Student: What is the target, and where does the binder sit on it?

Target: MLISLSEIINTKGKVEHILAPIEMEKFIYDGEAYEFARKDRVDLTITNLGKKKVLIEGSTKLSLIIFCSRCLKELEYPMDISVSKEIDLNLTEDDRVKELDEANYITGYNLDVDILIKDEIIIGFPMKVLCSEQCKGICMHCGTNLNEKSCDCDNTVLDPRMSAILDIFNNFKEV

Starting binder: NSAEALFWATYRSFLRIFYRRENELLYLYRRYKKDKTKLNKKKARIAKRKIRNVRIAIAQLKAVAQ

This is the structural model for those sequences.
């Protein structure tokens, strides 16, 4: 949703409250598309700070449909999003790029809610998620979901270092 | 051999994933650090912690591959 900031900056001390939908149907990240299972409206408060500056504060709850990193089971990954951005509308796009302050969710006097939320999804996006702490994953030889049944594959054929790097990746926690 | 080839392919894939995430977190860290609101200071600390943990994982992967 695009929200015009023009009326807000023209009214001294204006505070605007908006329930804005997230209009993007899928979250695109690193060439992959992720479906939403929950996509609440963004509860926005936009405050005129004077001198063509605005404070944008927002919160929402959403969930992405993602896959277990080991067994590929579909999971709902919930996220609580909060944003706080102070924007100087006097700055040109070139000024923002020059100072490494790229506010791509602002074009002219318009706020793009979808772009505003994308950064927050990215910072919270899991590199790894498991369906269970005890997830056994998929057999690397035959593709059997080891949580559901066993297979007769001989894992001694693997490079002896394989288990170490699998452990590093599977036990990794970004938090 | 095929077991060793699978190891190196898996290693390179994991390393690429971690490096891409590190670069992305560094970019976000810089953006949050510039905005001095209390919420963005918290997000900068979160990003910094995540960068540290990604770097540890990269170092651990490299140590196995020696």
């Amino acid at each position: 949703m695009l929200i015009s900031l023009s009326e807000i900056i023209n009214t001294k001390g204006k505070v605007e409250h908006i329930l804005a939908p997230i209009e993007m149907e899928k979250f695109i990240y690193d060439g992959e598309a992720y479906e939403f299972a929950r996509k609440d409206r963004v509860d926005l408060t936009i405050t005129n700070l004077g001198k063509k500056k605005v404070l944008i504060e927002g919160s929402t709850k959403l969930s992405l449909i993602i896959f277990c990193s080991r067994c590929l089971k579909e999971l709902e990954y919930p996220m609580d999003i909060s944003v706080s951005k102070e924007i100087d509308l006097n700055l040109t796009e070139d000024d923002r790029v020059k100072e490494l302050d790229e506010a791509n969710y602002i074009t002219g006097y318009n706020l793009d809610v979808d772009i505003l939320i994308k950064d927050e999804i990215i910072i919270g996006f899991p590199m790894k998620v498991l369906c269970s702490e005890q997830c056994k994953g998929i057999c690397m030889h035959c593709g059997t979901n080891l949580n559901e049944k066993s297979c007769d594959c001989d894992n001694t054929v693997l490079d002896p270092r394989m288990s170490a790097i699998l452990d590093i990746f599977n036990n990794f926690k970004e938090v | 051999n095929s077991a060793e080839a699978l190891f190196w392919a898996t290693y390179r894939s994991f390393l690429r994933i971690f490096y891409r995430r590190e670069n992305e977190l560094l970019y976000l860290y810089r953006r949050y650090k510039k905005d001095k609101t209390k919420l963005n200071k918290k997000k900068a600390r979160i990003a910094k912690r995540k960068i540290r943990n990604v770097r540890i994982a990269i170092a651990q992967l490299k140590a196995v591959a020696q």

Tutor: It is a DUF177 domain-containing protein from Eubacteriales. The two-helix minibinder covers a hydrophobic stretch from target M162 to F172, a partly acidic patch spanning D119 to M127, and a strand around S84. All structures and binding outcomes here come from prediction, not measurement. Each candidate is compared with its parent, the best design so far.

Student: Binder F18 rests against target M127, F169 and F172, and L28 against D119, I122 and I123. Binder R21 hydrogen-bonds to the target backbone at I122, I123 and F125 and pairs with E174. Does F18I/R21Y/L28Y weaken or strengthen the grip?

Tutor: The predicted grip is far weaker. The candidate has no reliable placement, so its contacts cannot explain why.

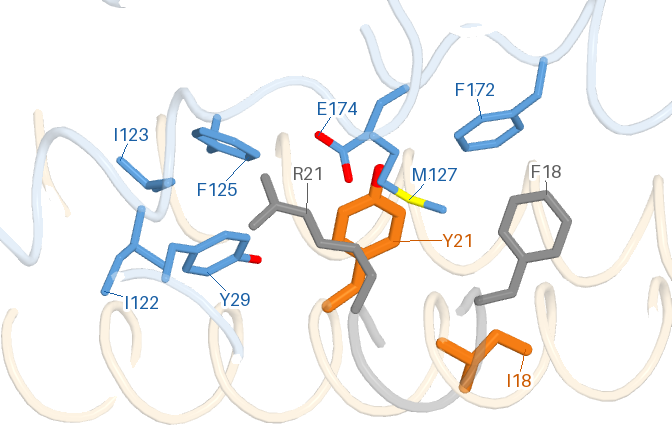
R21Y and F18I overlaid on the parent's pose near target I122, M127 and F172, with old side chains gray, new ones orange and target residues blue. Throughout, dashed lines are the polar contacts of just the one model drawn; some don't hold up in repeat predictions, and the text doesn't count them.

Student: Binder E4 pairs with target R161, and L6 touches target M162. How does E4H/L6I/R21K alter recognition?

Tutor: Predicted recognition worsens. H4 bonds to target D159 instead, I6 keeps M162, and K21 loses target E174 and the I123 backbone. Lysine may not match arginine's spread of hydrogen-bond donors, though the mutations are not separated.

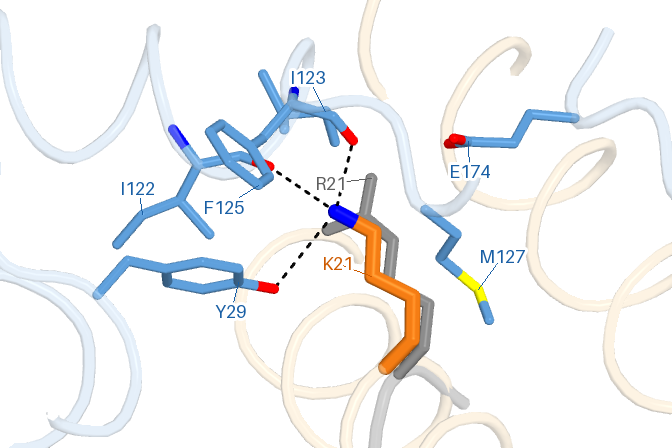
R21K beside target I122, I123, F125 and E174.

Student: Binder I17 touches target F169, K34 bonds to the target backbone at E99 and L100, and A57 meets target F172. Where does I17Y/K34E/A57H land relative to the parent?

Tutor: Below it in the predictions. Its position on the target is too uncertain for contacts to supply a reason.

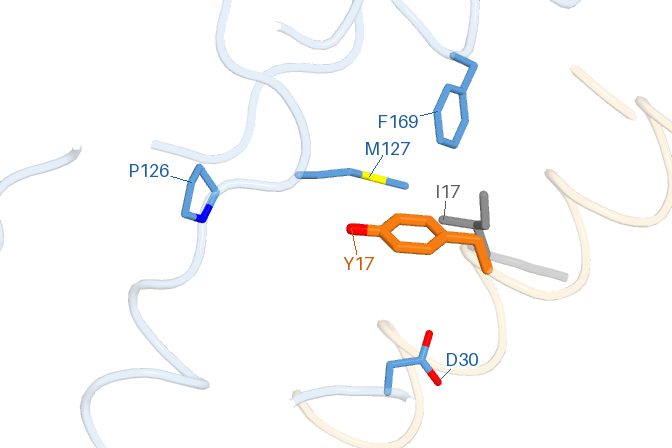
I17Y near target M127 and F169.

Student: Binder Y27 grazes target E102, while Y32 bonds to target E120 and leans on I123. With I17 also changed, does I17F/Y27L/Y32H lose or gain affinity?

Tutor: It loses predicted affinity. F17 adds target M127 and L27 meets E102, but H32 trades E120 and I123 for a bond to K85. That trade may outweigh the added packing.

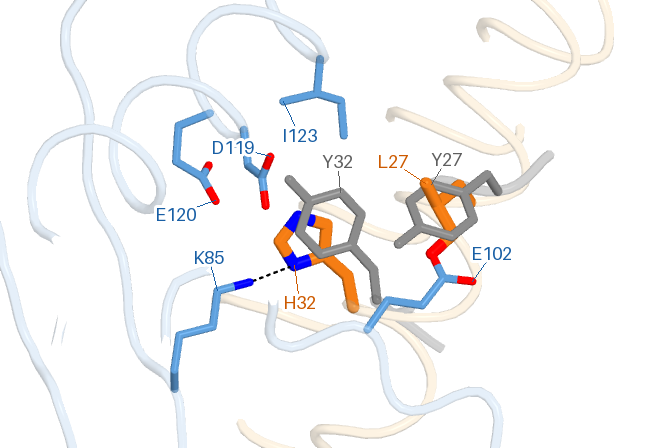
Y32H and Y27L near target K85, E102, E120 and I123.

Student: Binder E24 bonds to target Y29 and lies against it and I122. What does E24D do to the grip?

Tutor: It strengthens the predicted grip, so this candidate becomes the parent. D24 keeps the Y29 bond and the I122 contact. The shorter, less flexible side chain may hold that bond at a lower cost in lost motion.

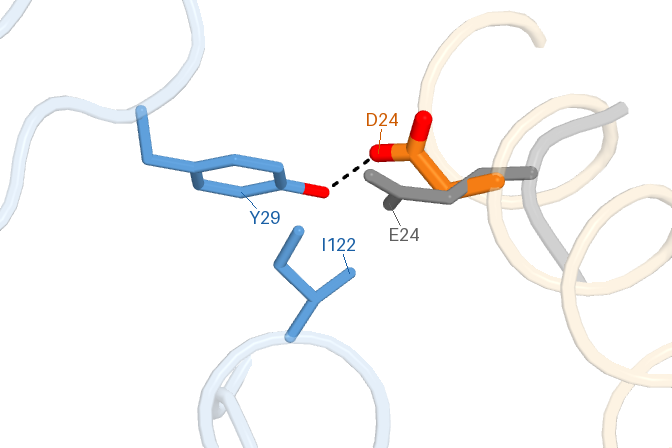
E24D beside target Y29 and I122.

Student: Binder N53 bonds to the target backbone at E174 and V175. How does N53L affect recognition?

Tutor: Modelled recognition worsens. L53 lies against target F172 and E174, but its side chain cannot hydrogen-bond. In this parent, the packing apparently does not repay the lost bonds.

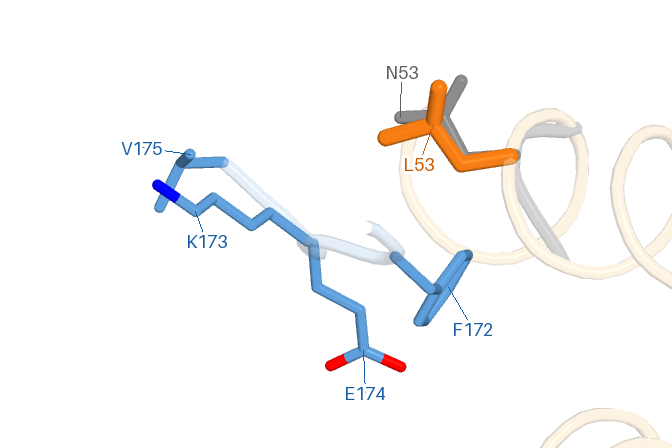
N53L beside target F172, E174 and V175.

Student: Binder F18 still sits among target M127, F169 and F172, A47 skims target I123, and L61 touches target I165 and I168. Where does F18H/A47L/L61N land?

Tutor: Far below the parent, by prediction. L47 reaches target I123, but H18 loses both phenylalanines and N61 loses I165. Polar side chains probably suit this oily surface poorly.

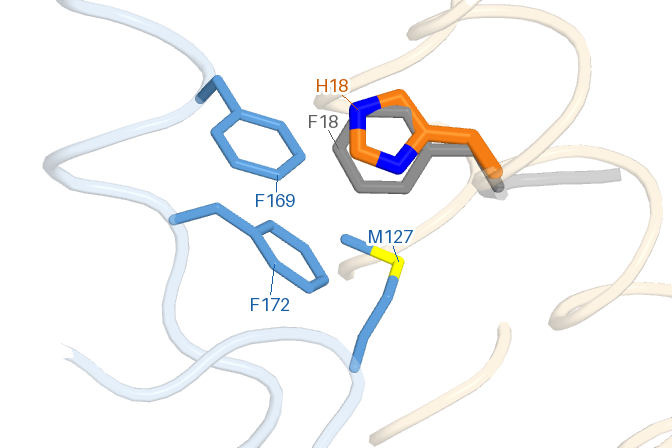
F18H near target M127, F169 and F172.

Student: In this parent, binder E4 only brushes target D159 and R161, while R31 pairs with target D119, bonds to N104 and touches Y105. With R21 changed too, does E4A/R21K/R31Y lose or gain affinity?

Tutor: Predicted affinity falls sharply. A4 contributes little, K21 again loses target E174 and the I123 backbone, and Y31 reaches K85 and Y105 but gives up D119 and N104. Losing the salt bridges is a plausible cause.

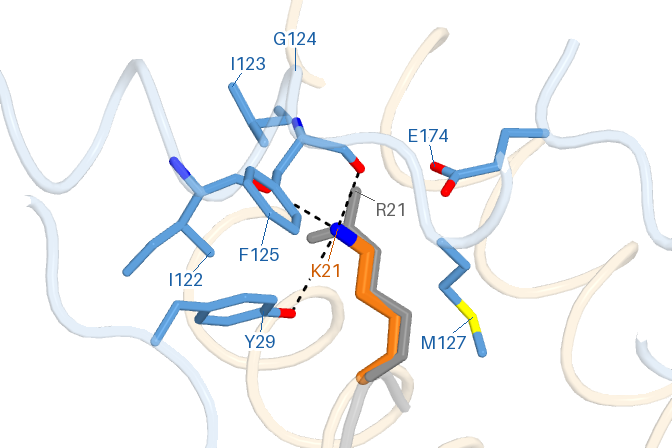
R21K near target I122, I123, F125 and E174.

Student: Binder L39 lies along target S82, V83 and S84. Does changing it with L6 and R31, as L6I/R31N/L39A, weaken or strengthen the grip?

Tutor: It weakens the computed grip. I6 keeps target M162, but N31 loses D119 and A39 hardly reaches the strand. Both probably fall too short.

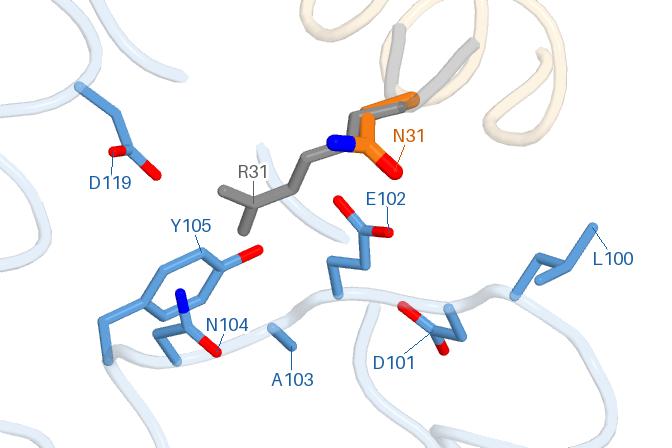
R31N near target E102, N104, Y105 and D119.

Student: Binder A3 touches target L158, D24 meets target Y29 and I122, and R21 holds the target backbone. How does A3I/R21K/D24S alter recognition?

Tutor: Recognition is predicted to worsen. I3 loses target L158, and S24 keeps Y29 but loses I122. K21 retains E174 this time, yet misses the I122 backbone. Incomplete backbone bonding recurs with every lysine there, although other mutations always accompany it.

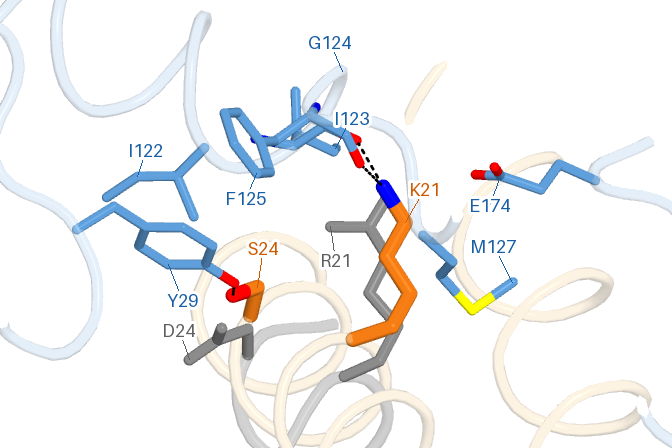
R21K and D24S beside target Y29, I122, I123 and E174.

Student: Binder W8 grazes target R161, D35 bonds to the target's E86 backbone, and N53 to that of E174 and V175. Where does W8Y/D35N/N53L land?

Tutor: Far above the parent in the predictions, and it takes over. Y8 bonds to target R161, N35 keeps its bond while settling against K85 and E86, and L53 meets F172. Binder T37 also gains a bond to target S84. Removing a negative charge beside target E86 may help. Since N53L alone did worse, either its partners drive the gain or its effect depends on them.

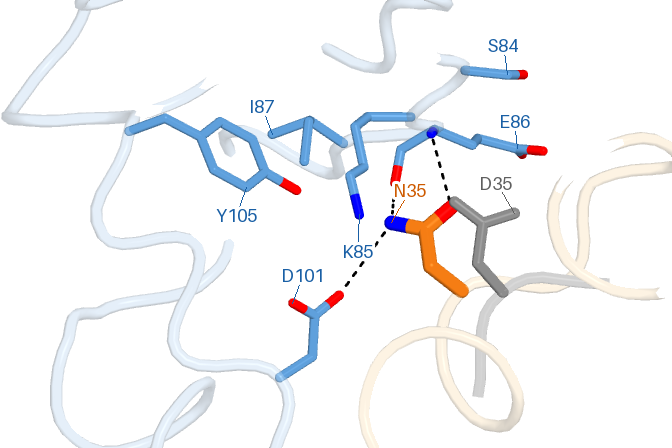
D35N near target S84, K85 and E86.

Student: Binder S13, K38 and K41 have no lasting contact with the target. Does S13R/K38P/K41R lose or gain affinity?

Tutor: Neither, as predicted affinity is about the same, and the parent stays. The new residues make no lasting contact either, which probably explains it.

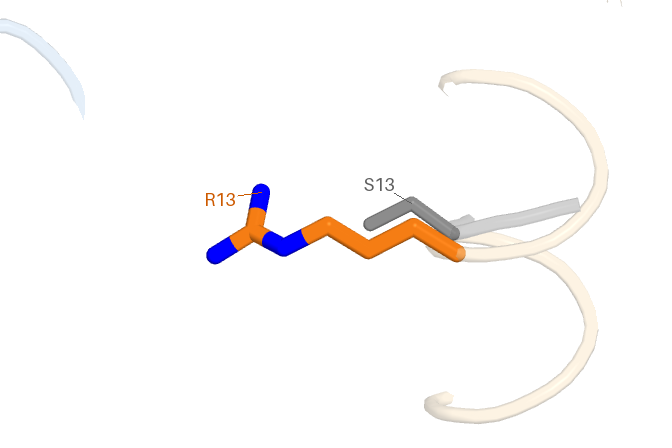
S13R, with no target residue close enough to show.

Student: Binder N35 sits against target K85 and E86, L53 against F172 and E174, and Q60 against I168. What does N35D/L53N/Q60M do to the grip?

Tutor: The modelled grip weakens greatly. M60 keeps target I168 and N53 regains its backbone bonds, but D35 slips from the strand and binder T37 loses target S84. Y8 remains, suggesting that it does not account for the earlier gain alone, though Q60M clouds the comparison.

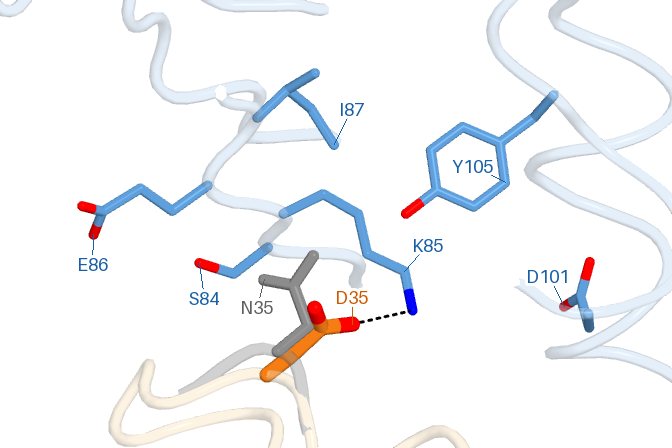
N35D near target S84, K85 and E86.

Student: Binder R20 pairs with target D30, Y32 meets target E120 and I123, and the backbone of A65 bonds to target R161. How does R20K/Y32R/A65E alter recognition?

Tutor: Predicted recognition is much worse. E65 keeps its bond, but K20 touches target D30 without the salt bridge. R32 pairs with target E120 yet brings positive charge near K85. The lost pairing and the repulsion may both contribute.

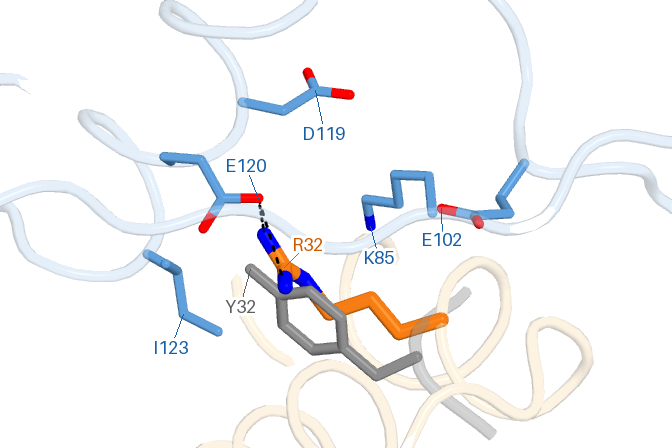
Y32R near target K85, E120 and I123.

Student: Binder L26 and R45, like S13, have no persistent target partner. Where does S13R/L26R/R45E land?

Tutor: Above the parent in the predictions, so it is kept. None of the new residues engages the target steadily, leaving the gain unexplained by contacts.

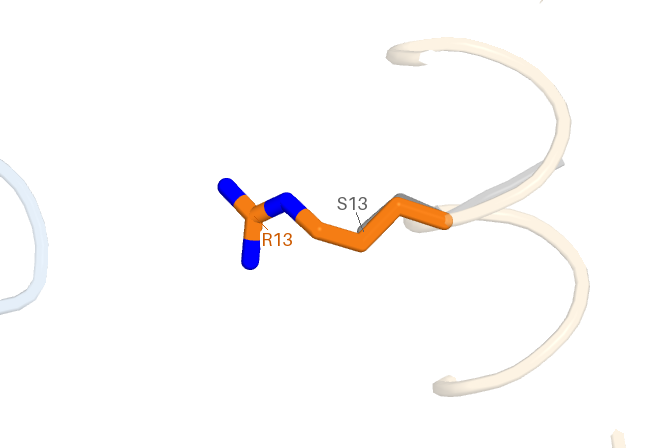
S13R, with no target residue within drawing range.

Student: Which design is best overall?

Tutor: That last candidate, carrying W8Y/S13R/D24-shortened helix chemistry through E24D, together with L26R/D35N/R45E/N53L. It is predicted to bind far better than the start, with a confidently modelled interface.

Final binder: NSAEALFYATYRRFLRIFYRRENDLRYLYRRYKKNKTKLNKKKAEIAKRKIRLVRIAIAQLKAVAQ

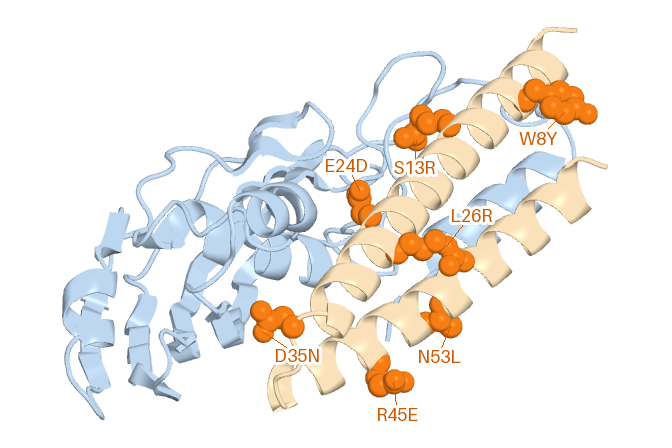
The final complex, with the target pale blue, the binder pale orange and side chains that differ from the start as orange spheres.

Student: What does this target want from a binder?

Tutor: The predictions favor hydrophobic cover, with binder F7, F14, I17, F18 and L61 over target M162, I165, I168, F169 and F172, and binder L28 against target I122 and I123. They favor arginines at binder 20, 21 and 31 for target D30, E174 and D119, with R21 also holding the backbone near I123. Binder 24 suits a short acid for target Y29, and binder 32 a tyrosine for target E120. Along the target strand, they favor a neutral amide at binder 35 and leucine at 39. Binder Y8 and L53 are supported only in combination with N35.

They disfavor polar residues at binder 18 and 61, shorter replacements for those arginines, and positive charge at binder 32 near target K85. Most of these preferences are inferred from grouped mutations, so the role of any single position remains tentative.